Engineer: The target is a DUF302 domain-containing protein from Vibrionaceae.

Target sequence: MTTKIKRFLIATAILMNTQATFSAEEKVEQLGLFTNVGSACPFTIDQVYNAVEGEFVRARVKPSDNLLFNLNISVSCIAITNQAGNKTGYAVSYDIRYGTKMEGETNVLIETPQYGSMLVGGDGAGSSLFFINAIKNSTSSALTDFLKMTME

Starting binder: DEYTLYIKPFGEKKYFFLFIMAISRILKKEFGVESIEAKKESEDIYKLRLRKKNGKIISLRVVSKKGPKAKNKKDLKKILKEKLGDVLN

Predicted starting complex, target first:
């Protein structure tokens, strides 16, 4: 009798907590995510992806395998050299756009809004952080706009 | 099987695609739409292909140049119910 009463009360509490958790998860937005980083960049695709995914987590937007609506981050870099041929920095061009992808078709990028920019910086570790933070902040702006349109 | 929705989005013209995403969410949540395909026809027109949970296919063109202005998300939902309620059941 006592064991059955404990199991009943625990099950009721679990169901109430599950319902609250389930309701909160039903309001989590989803958005597909594509990331591409050129081989000439002073940072890796993993570094960009991790920074972008962090912004998704902070915004409570889940990166989704459902690609109908997606956010695209594309980064390309050109090394800057002085007249002696020594590398002194990078020009970093990044493009952040929404896209739509139907099953079996090529992803279609949407021209506006656009959150991309072009940056110039040195070749040191501080410059790589500067580039990553700019991409991260632009991603945050895109997610803010997304949430403003999809939340009540 | 083809319908046209004339509606002016809240916000700036550059956010029209985000407005299409907002419409799509409402259609899935409140109109029994199971899946949606979206195709841009122009800066002002999107074509949505809606599959209802009962298997019915509906083609909906969303045109931003005419129609009532959705003032906010609550107003958008009201406009969709008024314009599409009978069509989408």
């Amino acid at each position: 009798m006592t064991t059955k009463i404990k199991r009943f009360l625990i099950a009721t509490a679990i169901l109430m907590n599950t319902q609250a958790t389930f309701s909160a998860e039903e309001k989590v937005e989803q958005l597909g995510l594509f990331t591409n980083v050129g081989s000439a960049c002073p940072f890796t695709i993993d570094q960009v992806y991790n920074a972008v995914e962090g912004e998704f987590v902070r915004a409570r937007v889940k990166p989704s395998d459902n690609l109908l609506f997606n956010l695209n981050i594309s980064v390309s870099c050109i090394a800057i050299t002085n007249q002696a041929g020594n590398k002194t920095g990078y020009a970093v061009s990044y493009d952040i756009r929404y896209g739509t992808k139907m099953e079996g078709e090529t992803n279609v990028l949407i021209e506006t809004p656009q959150y991309g920019s072009m940056l110039v910086g040195g070749d040191g570790a501080g410059s790589s952080l500067f580039f990553i933070n700019a991409i991260k902040n632009s991603t945050s702006s895109a997610l803010t706009d997304f949430l403003k349109m999809t939340m009540e | 099987d083809e319908y046209t929705l004339y509606i002016k989005p809240f916000g700036e013209k550059k956010y029209f695609f985000l407005f299409i995403m907002a419409i799509s969410r409402i259609l899935k949540k409140e109109f029994g739409v199971e899946s949606i395909e979206a195709k841009k026809e122009s800066e002002d027109i999107y074509k949505l292909r809606l599959r209802k949970k009962n298997g019915k296919i509906i083609s909906l063109r969303v045109v931003s140049k005419k129609g009532p202005k959705a003032k906010n998300k609550k107003d958008l939902k009201k406009i969709l119910k008024e314009k599409l309620g009978d069509v989408l059941n």

Analyst: All structures and binding effects here are computed rather than measured, and could be mistaken.

Engineer: Binder loop residue K14 grazes the target's T112 and P113. Which is predicted to bind more tightly, K14N or the starting design?

Analyst: The starting design, by far. The variant has no reliable placement on the target. Such light contacts don't explain the drop, though lysine's charge or reach may matter.

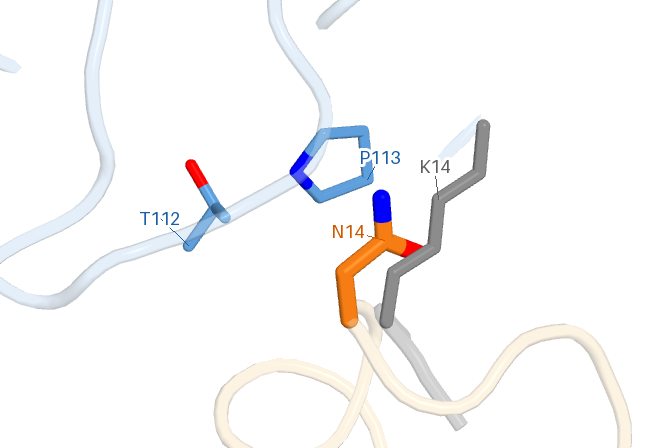
K14N near T112 and P113, with the old side chain gray, the new one orange and target residues blue. Only one of the repeated predictions is pictured each time, with dashes for its possible hydrogen bonds; the discussion ignores those that don't recur across predictions.

Engineer: Binder A38, on the second strand, rests against the target's F69. What happens to predicted binding with A38V?

Analyst: It increases. Valine keeps F69 and also reaches the target's L68. Its branched side chain suits a strand and probably covers this hydrophobic patch better, although binder K73 loses touch with target T150. A38V carries forward.

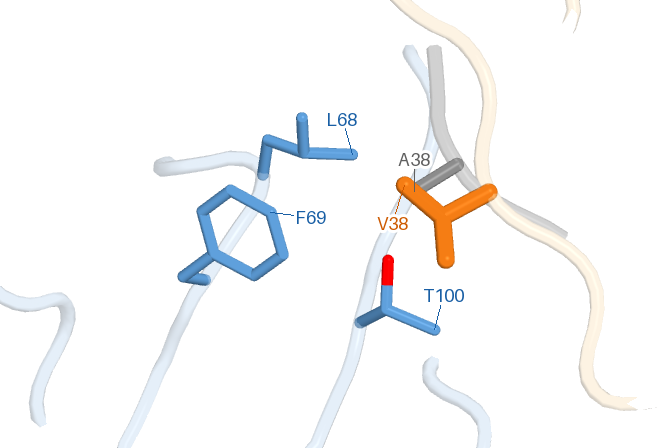
A38V with target L68, F69 and T100.

Engineer: L18, in the binder's first helix, sits against target Y98, D145 and M149. Does L18M raise predicted binding?

Analyst: It doesn't; it lowers it sharply, leaving no dependable bound structure. Methionine is hydrophobic too, so leucine's compact, branched shape may be what fits.

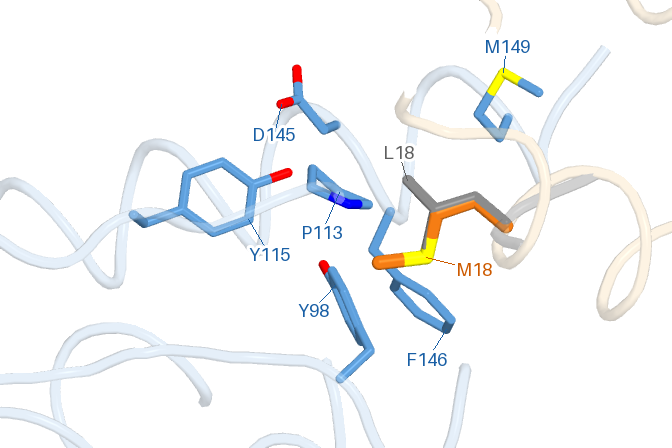
L18M, overlaid on the earlier design's pose, with target Y98, D145, F146 and M149.

Engineer: Back at binder K14, lightly touching target T112 and P113, where is K14F predicted to land relative to the best design so far?

Analyst: Far below it, with the binder's position uncertain. Neither a small amide nor an aromatic ring stands in for lysine, perhaps because both remove its charge.

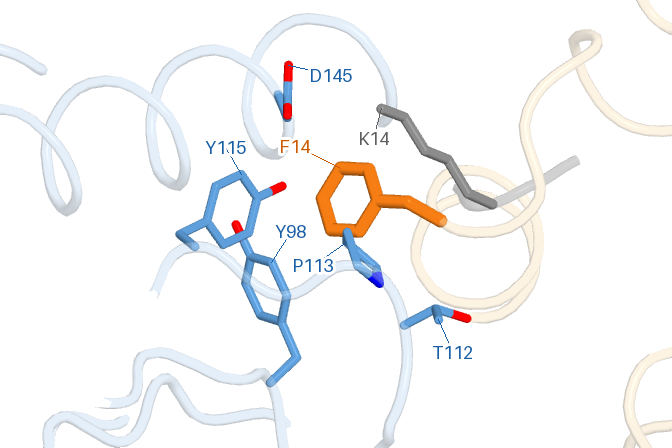
K14F, overlaid on the earlier design's pose, with target Y98, T112, P113, Y115 and D145.

Engineer: Binder loop residue F10 lies against the target's M149. What's the predicted outcome of F10Y?

Analyst: A large improvement. Tyrosine keeps that packing and hydrogen-bonds to M149's backbone, so the added hydroxyl likely anchors the loop. Binder K73 also regains target T150, while binder E30 comes near the like-charged target E152. F10Y is kept alongside A38V.

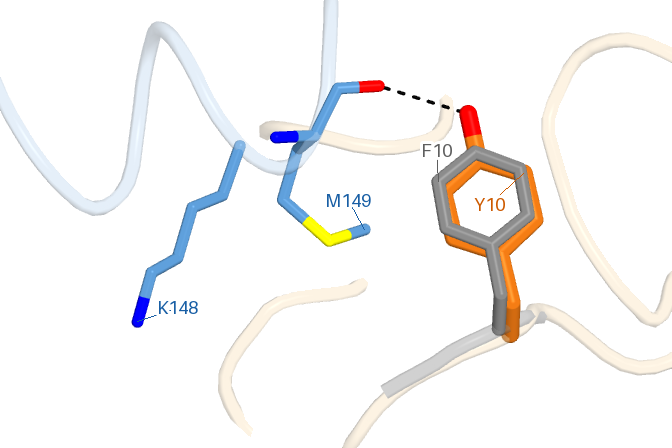
F10Y with target K148 and M149.

Engineer: F17, in the binder's first helix, contacts target F69, Y98, G99, T100 and I110. Is F17D expected to bind less well than the best design so far?

Analyst: Yes, much less well, and no convincing complex emerges. Aspartate probably leaves the ring's space empty and puts a charge into largely nonpolar surroundings.

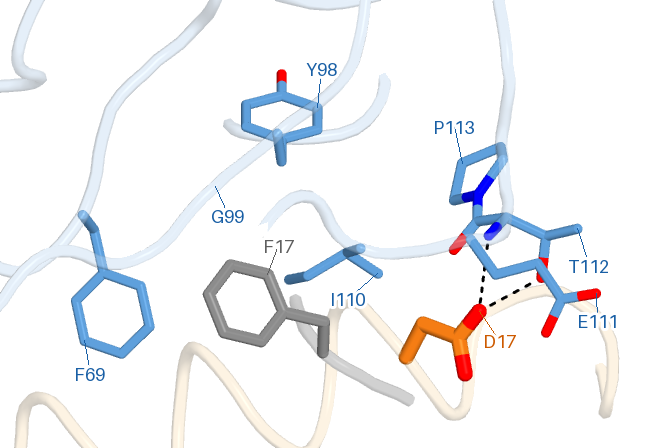
F17D with target F69, Y98, G99 and I110.

Engineer: Binder L18 now touches target F146 as well as Y98, D145 and M149. Which is predicted to bind more tightly, L18M on this background or the best design so far?

Analyst: The best design so far, by a wide margin. The variant again has no trustworthy placement, so Y10 apparently cannot compensate for losing leucine's fit.

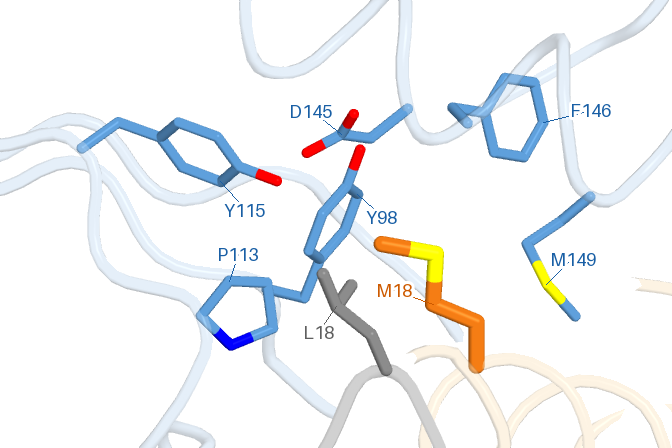
L18M with target Y98, D145, F146 and M149.

Engineer: With the same leucine and the same neighbors, what happens to predicted binding with L18N?

Analyst: It falls steeply, and the bound arrangement becomes uncertain. Asparagine is branched too, but its polar amide is probably a poor partner for the target's aromatic rings and methionine.

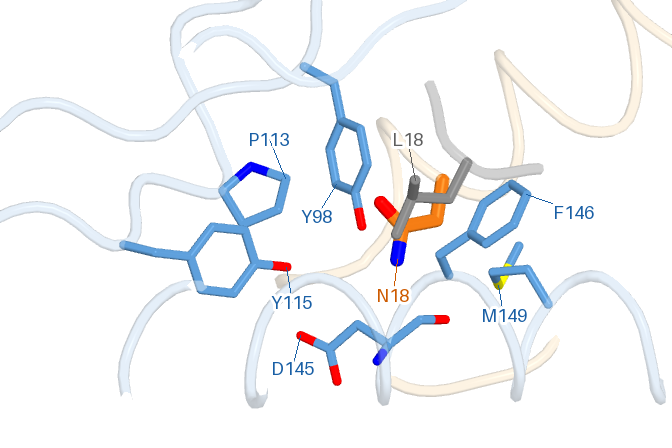
L18N with target Y98, D145, F146 and M149.

Engineer: Next along the helix, binder F19 leans on target M149. Does F19W raise predicted binding?

Analyst: It doesn't; it lowers it. Tryptophan still meets M149, and binder R25 gains target F146 and a hydrogen bond to Q30's backbone. But binder Y10 loses both its packing and its hydrogen bond at M149, and binder Y15 loses its hydrogen bond to target D145. The bigger ring may displace that loop.

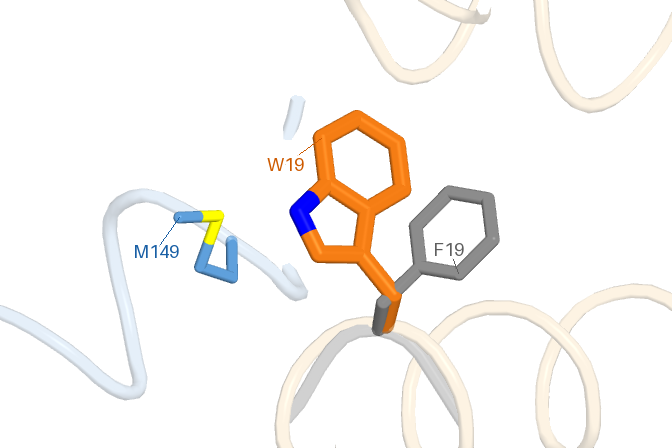
F19W with target M149.

Engineer: K40, on the binder's second strand, only brushes target I110. Where is K40A predicted to land against the best design so far?

Analyst: On par. Alanine brushes I110 too, suggesting that the long, charged side chain adds little here. K40 stays.

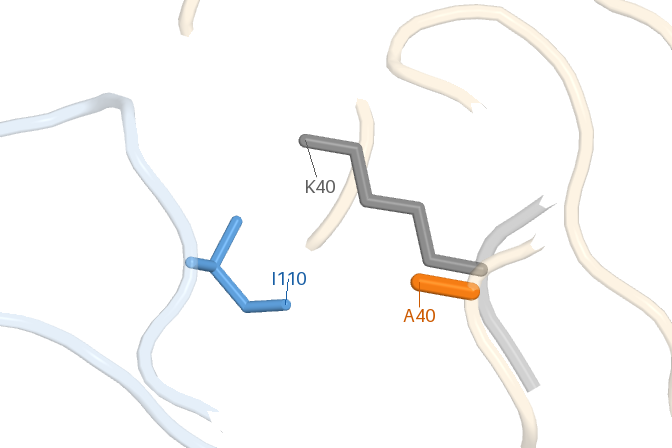
K40A with target I110.

Engineer: On that strand, binder I36 makes marginal contact with target L68. What's the predicted outcome of I36K?

Analyst: An improvement. Lysine only skims target L68 and M102, but binder M21 now packs against target L31, and binder E30 is no longer close to target E152. The benefit may be indirect, through a small shift in how the binder sits. I36K joins the retained mutations.

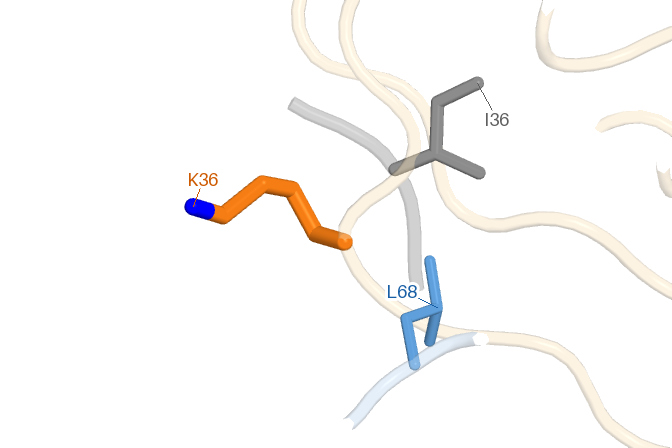
I36K with target L68.

Engineer: Returning to binder F19, against target M149, is F19E expected to bind less well than the best design so far?

Analyst: Yes, less well. Glutamate still touches M149, so the contacts alone don't explain it. With tryptophan also falling short, a nonpolar ring of phenylalanine's size seems the better match for that methionine.

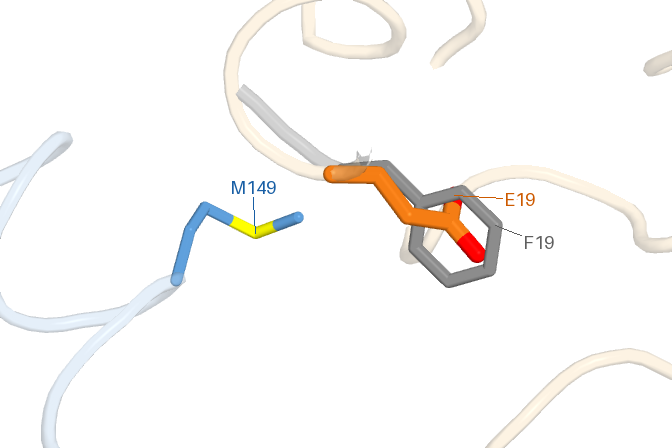
F19E with target M149.

Engineer: Binder F17 still sits among target F69, Y98, G99, T100 and I110. Which is predicted to bind more tightly, F17W or the best design so far?

Analyst: The best design so far. Tryptophan loses G99 but keeps the other partners. It does less harm than aspartate, which suggests that aromatic character helps but the larger ring seats less snugly.

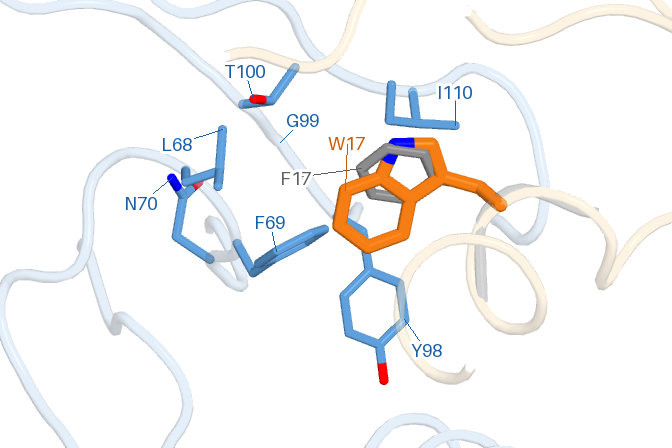
F17W with target F69, Y98, G99, T100 and I110.

Engineer: K73, in the binder's second helix, lies along target T150, M151 and E152 and hydrogen-bonds to T150's backbone. What happens to predicted binding with K73M?

Analyst: It stays put. Methionine gives up the hydrogen bond but keeps the packing, so a long side chain may matter more here than charge. K73 is retained.

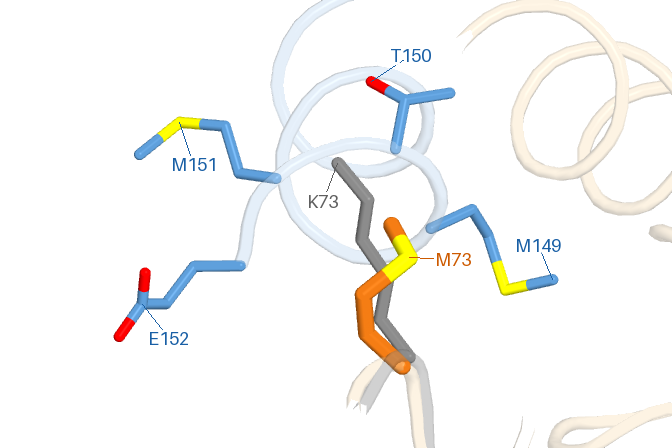
K73M with target M149, T150, M151 and E152.

Engineer: Binder K36 has only faint contact with target L68 and M102. Does K36G raise predicted binding?

Analyst: It doesn't; it lowers it greatly. Glycine is loosely near target L68, T100, K101 and M102, but packing is lost elsewhere: binder F17 with target G99, M21 with target L31, and V38 with target L68. Glycine's flexibility may loosen a strand that both isoleucine and lysine can support.

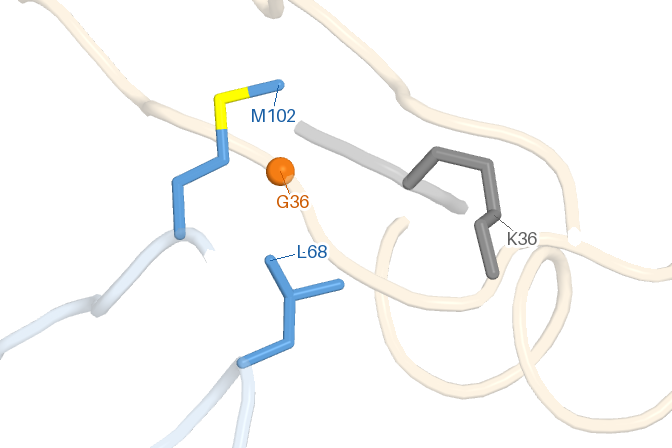
K36G with target L68 and M102.

Engineer: Binder Y10 packs against target M149 and hydrogen-bonds to its backbone. Where is Y10E predicted to land relative to the best design so far?

Analyst: Below it. Glutamate makes no lasting contact with the target. Binder Y15 also loses target M149 and its hydrogen bond to D145, and binder M21 loses target L31. The tyrosine probably helps position its neighbors as well as gripping M149.

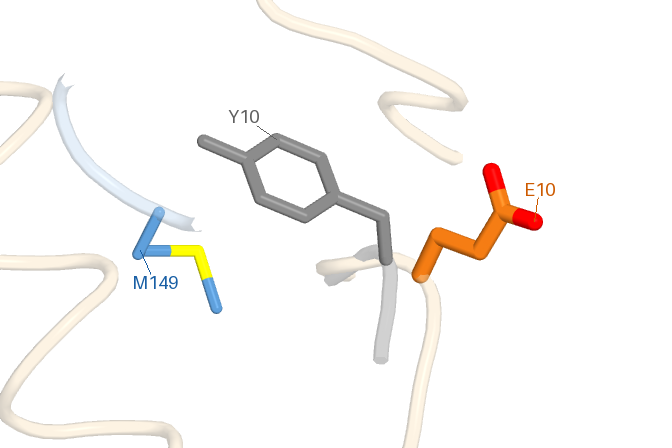
Y10E with target M149.

Engineer: Binder L18 remains against target Y98, D145, F146 and M149. What's the predicted outcome of L18Q?

Analyst: A reduction, though milder than with methionine or asparagine. Glutamine keeps Y98 and M149 and reaches target P113, but loses D145 and F146, while binder M21 loses target L31. Leucine's shape and nonpolar surface together seem to fit best; the contacts don't show why glutamine is better tolerated than methionine.

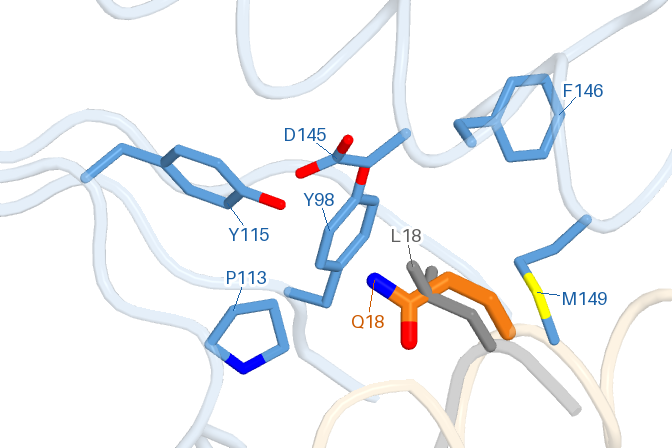
L18Q with target Y98, P113, D145, F146 and M149.

Engineer: Which design comes out best overall?

Analyst: The one carrying F10Y+I36K+A38V. It is predicted to bind far better than the start, with a confidently modelled interface.

Final sequence: DEYTLYIKPYGEKKYFFLFIMAISRILKKEFGVESKEVKKESEDIYKLRLRKKNGKIISLRVVSKKGPKAKNKKDLKKILKEKLGDVLN

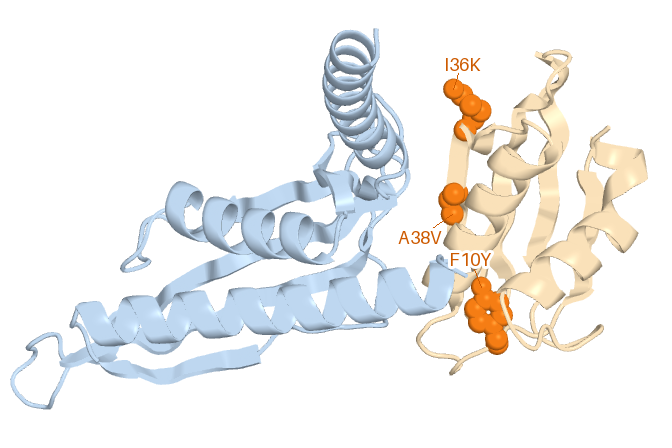
The final complex, with the target pale blue, the binder pale orange and the side chains that differ from the start as orange spheres.

Engineer: What does this target want from a binder?

Analyst: The predictions favor closely fitted hydrophobic side chains on the binder's first helix: F17 against target F69, Y98 and I110, L18 against Y98, F146 and M149, and F19 against M149. Binder M21 extends this surface to target L31, and binder R25 forms a salt bridge with target E29, though neither is varied here.

Around that core, they favor tyrosine at binder position 10, for packing plus a hydrogen bond to the target's M149 backbone, and valine at 38, against target L68 and F69. Lysine is preferred at 14 and 36 despite little direct contact. Position 40 tolerates alanine, and 73 tolerates methionine.

The predictions argue against acidic residues at binder positions 10, 17 and 19, tryptophan at 17 or 19, and glycine at 36. They also disfavor asparagine or phenylalanine at 14, and every tested replacement for L18, even methionine.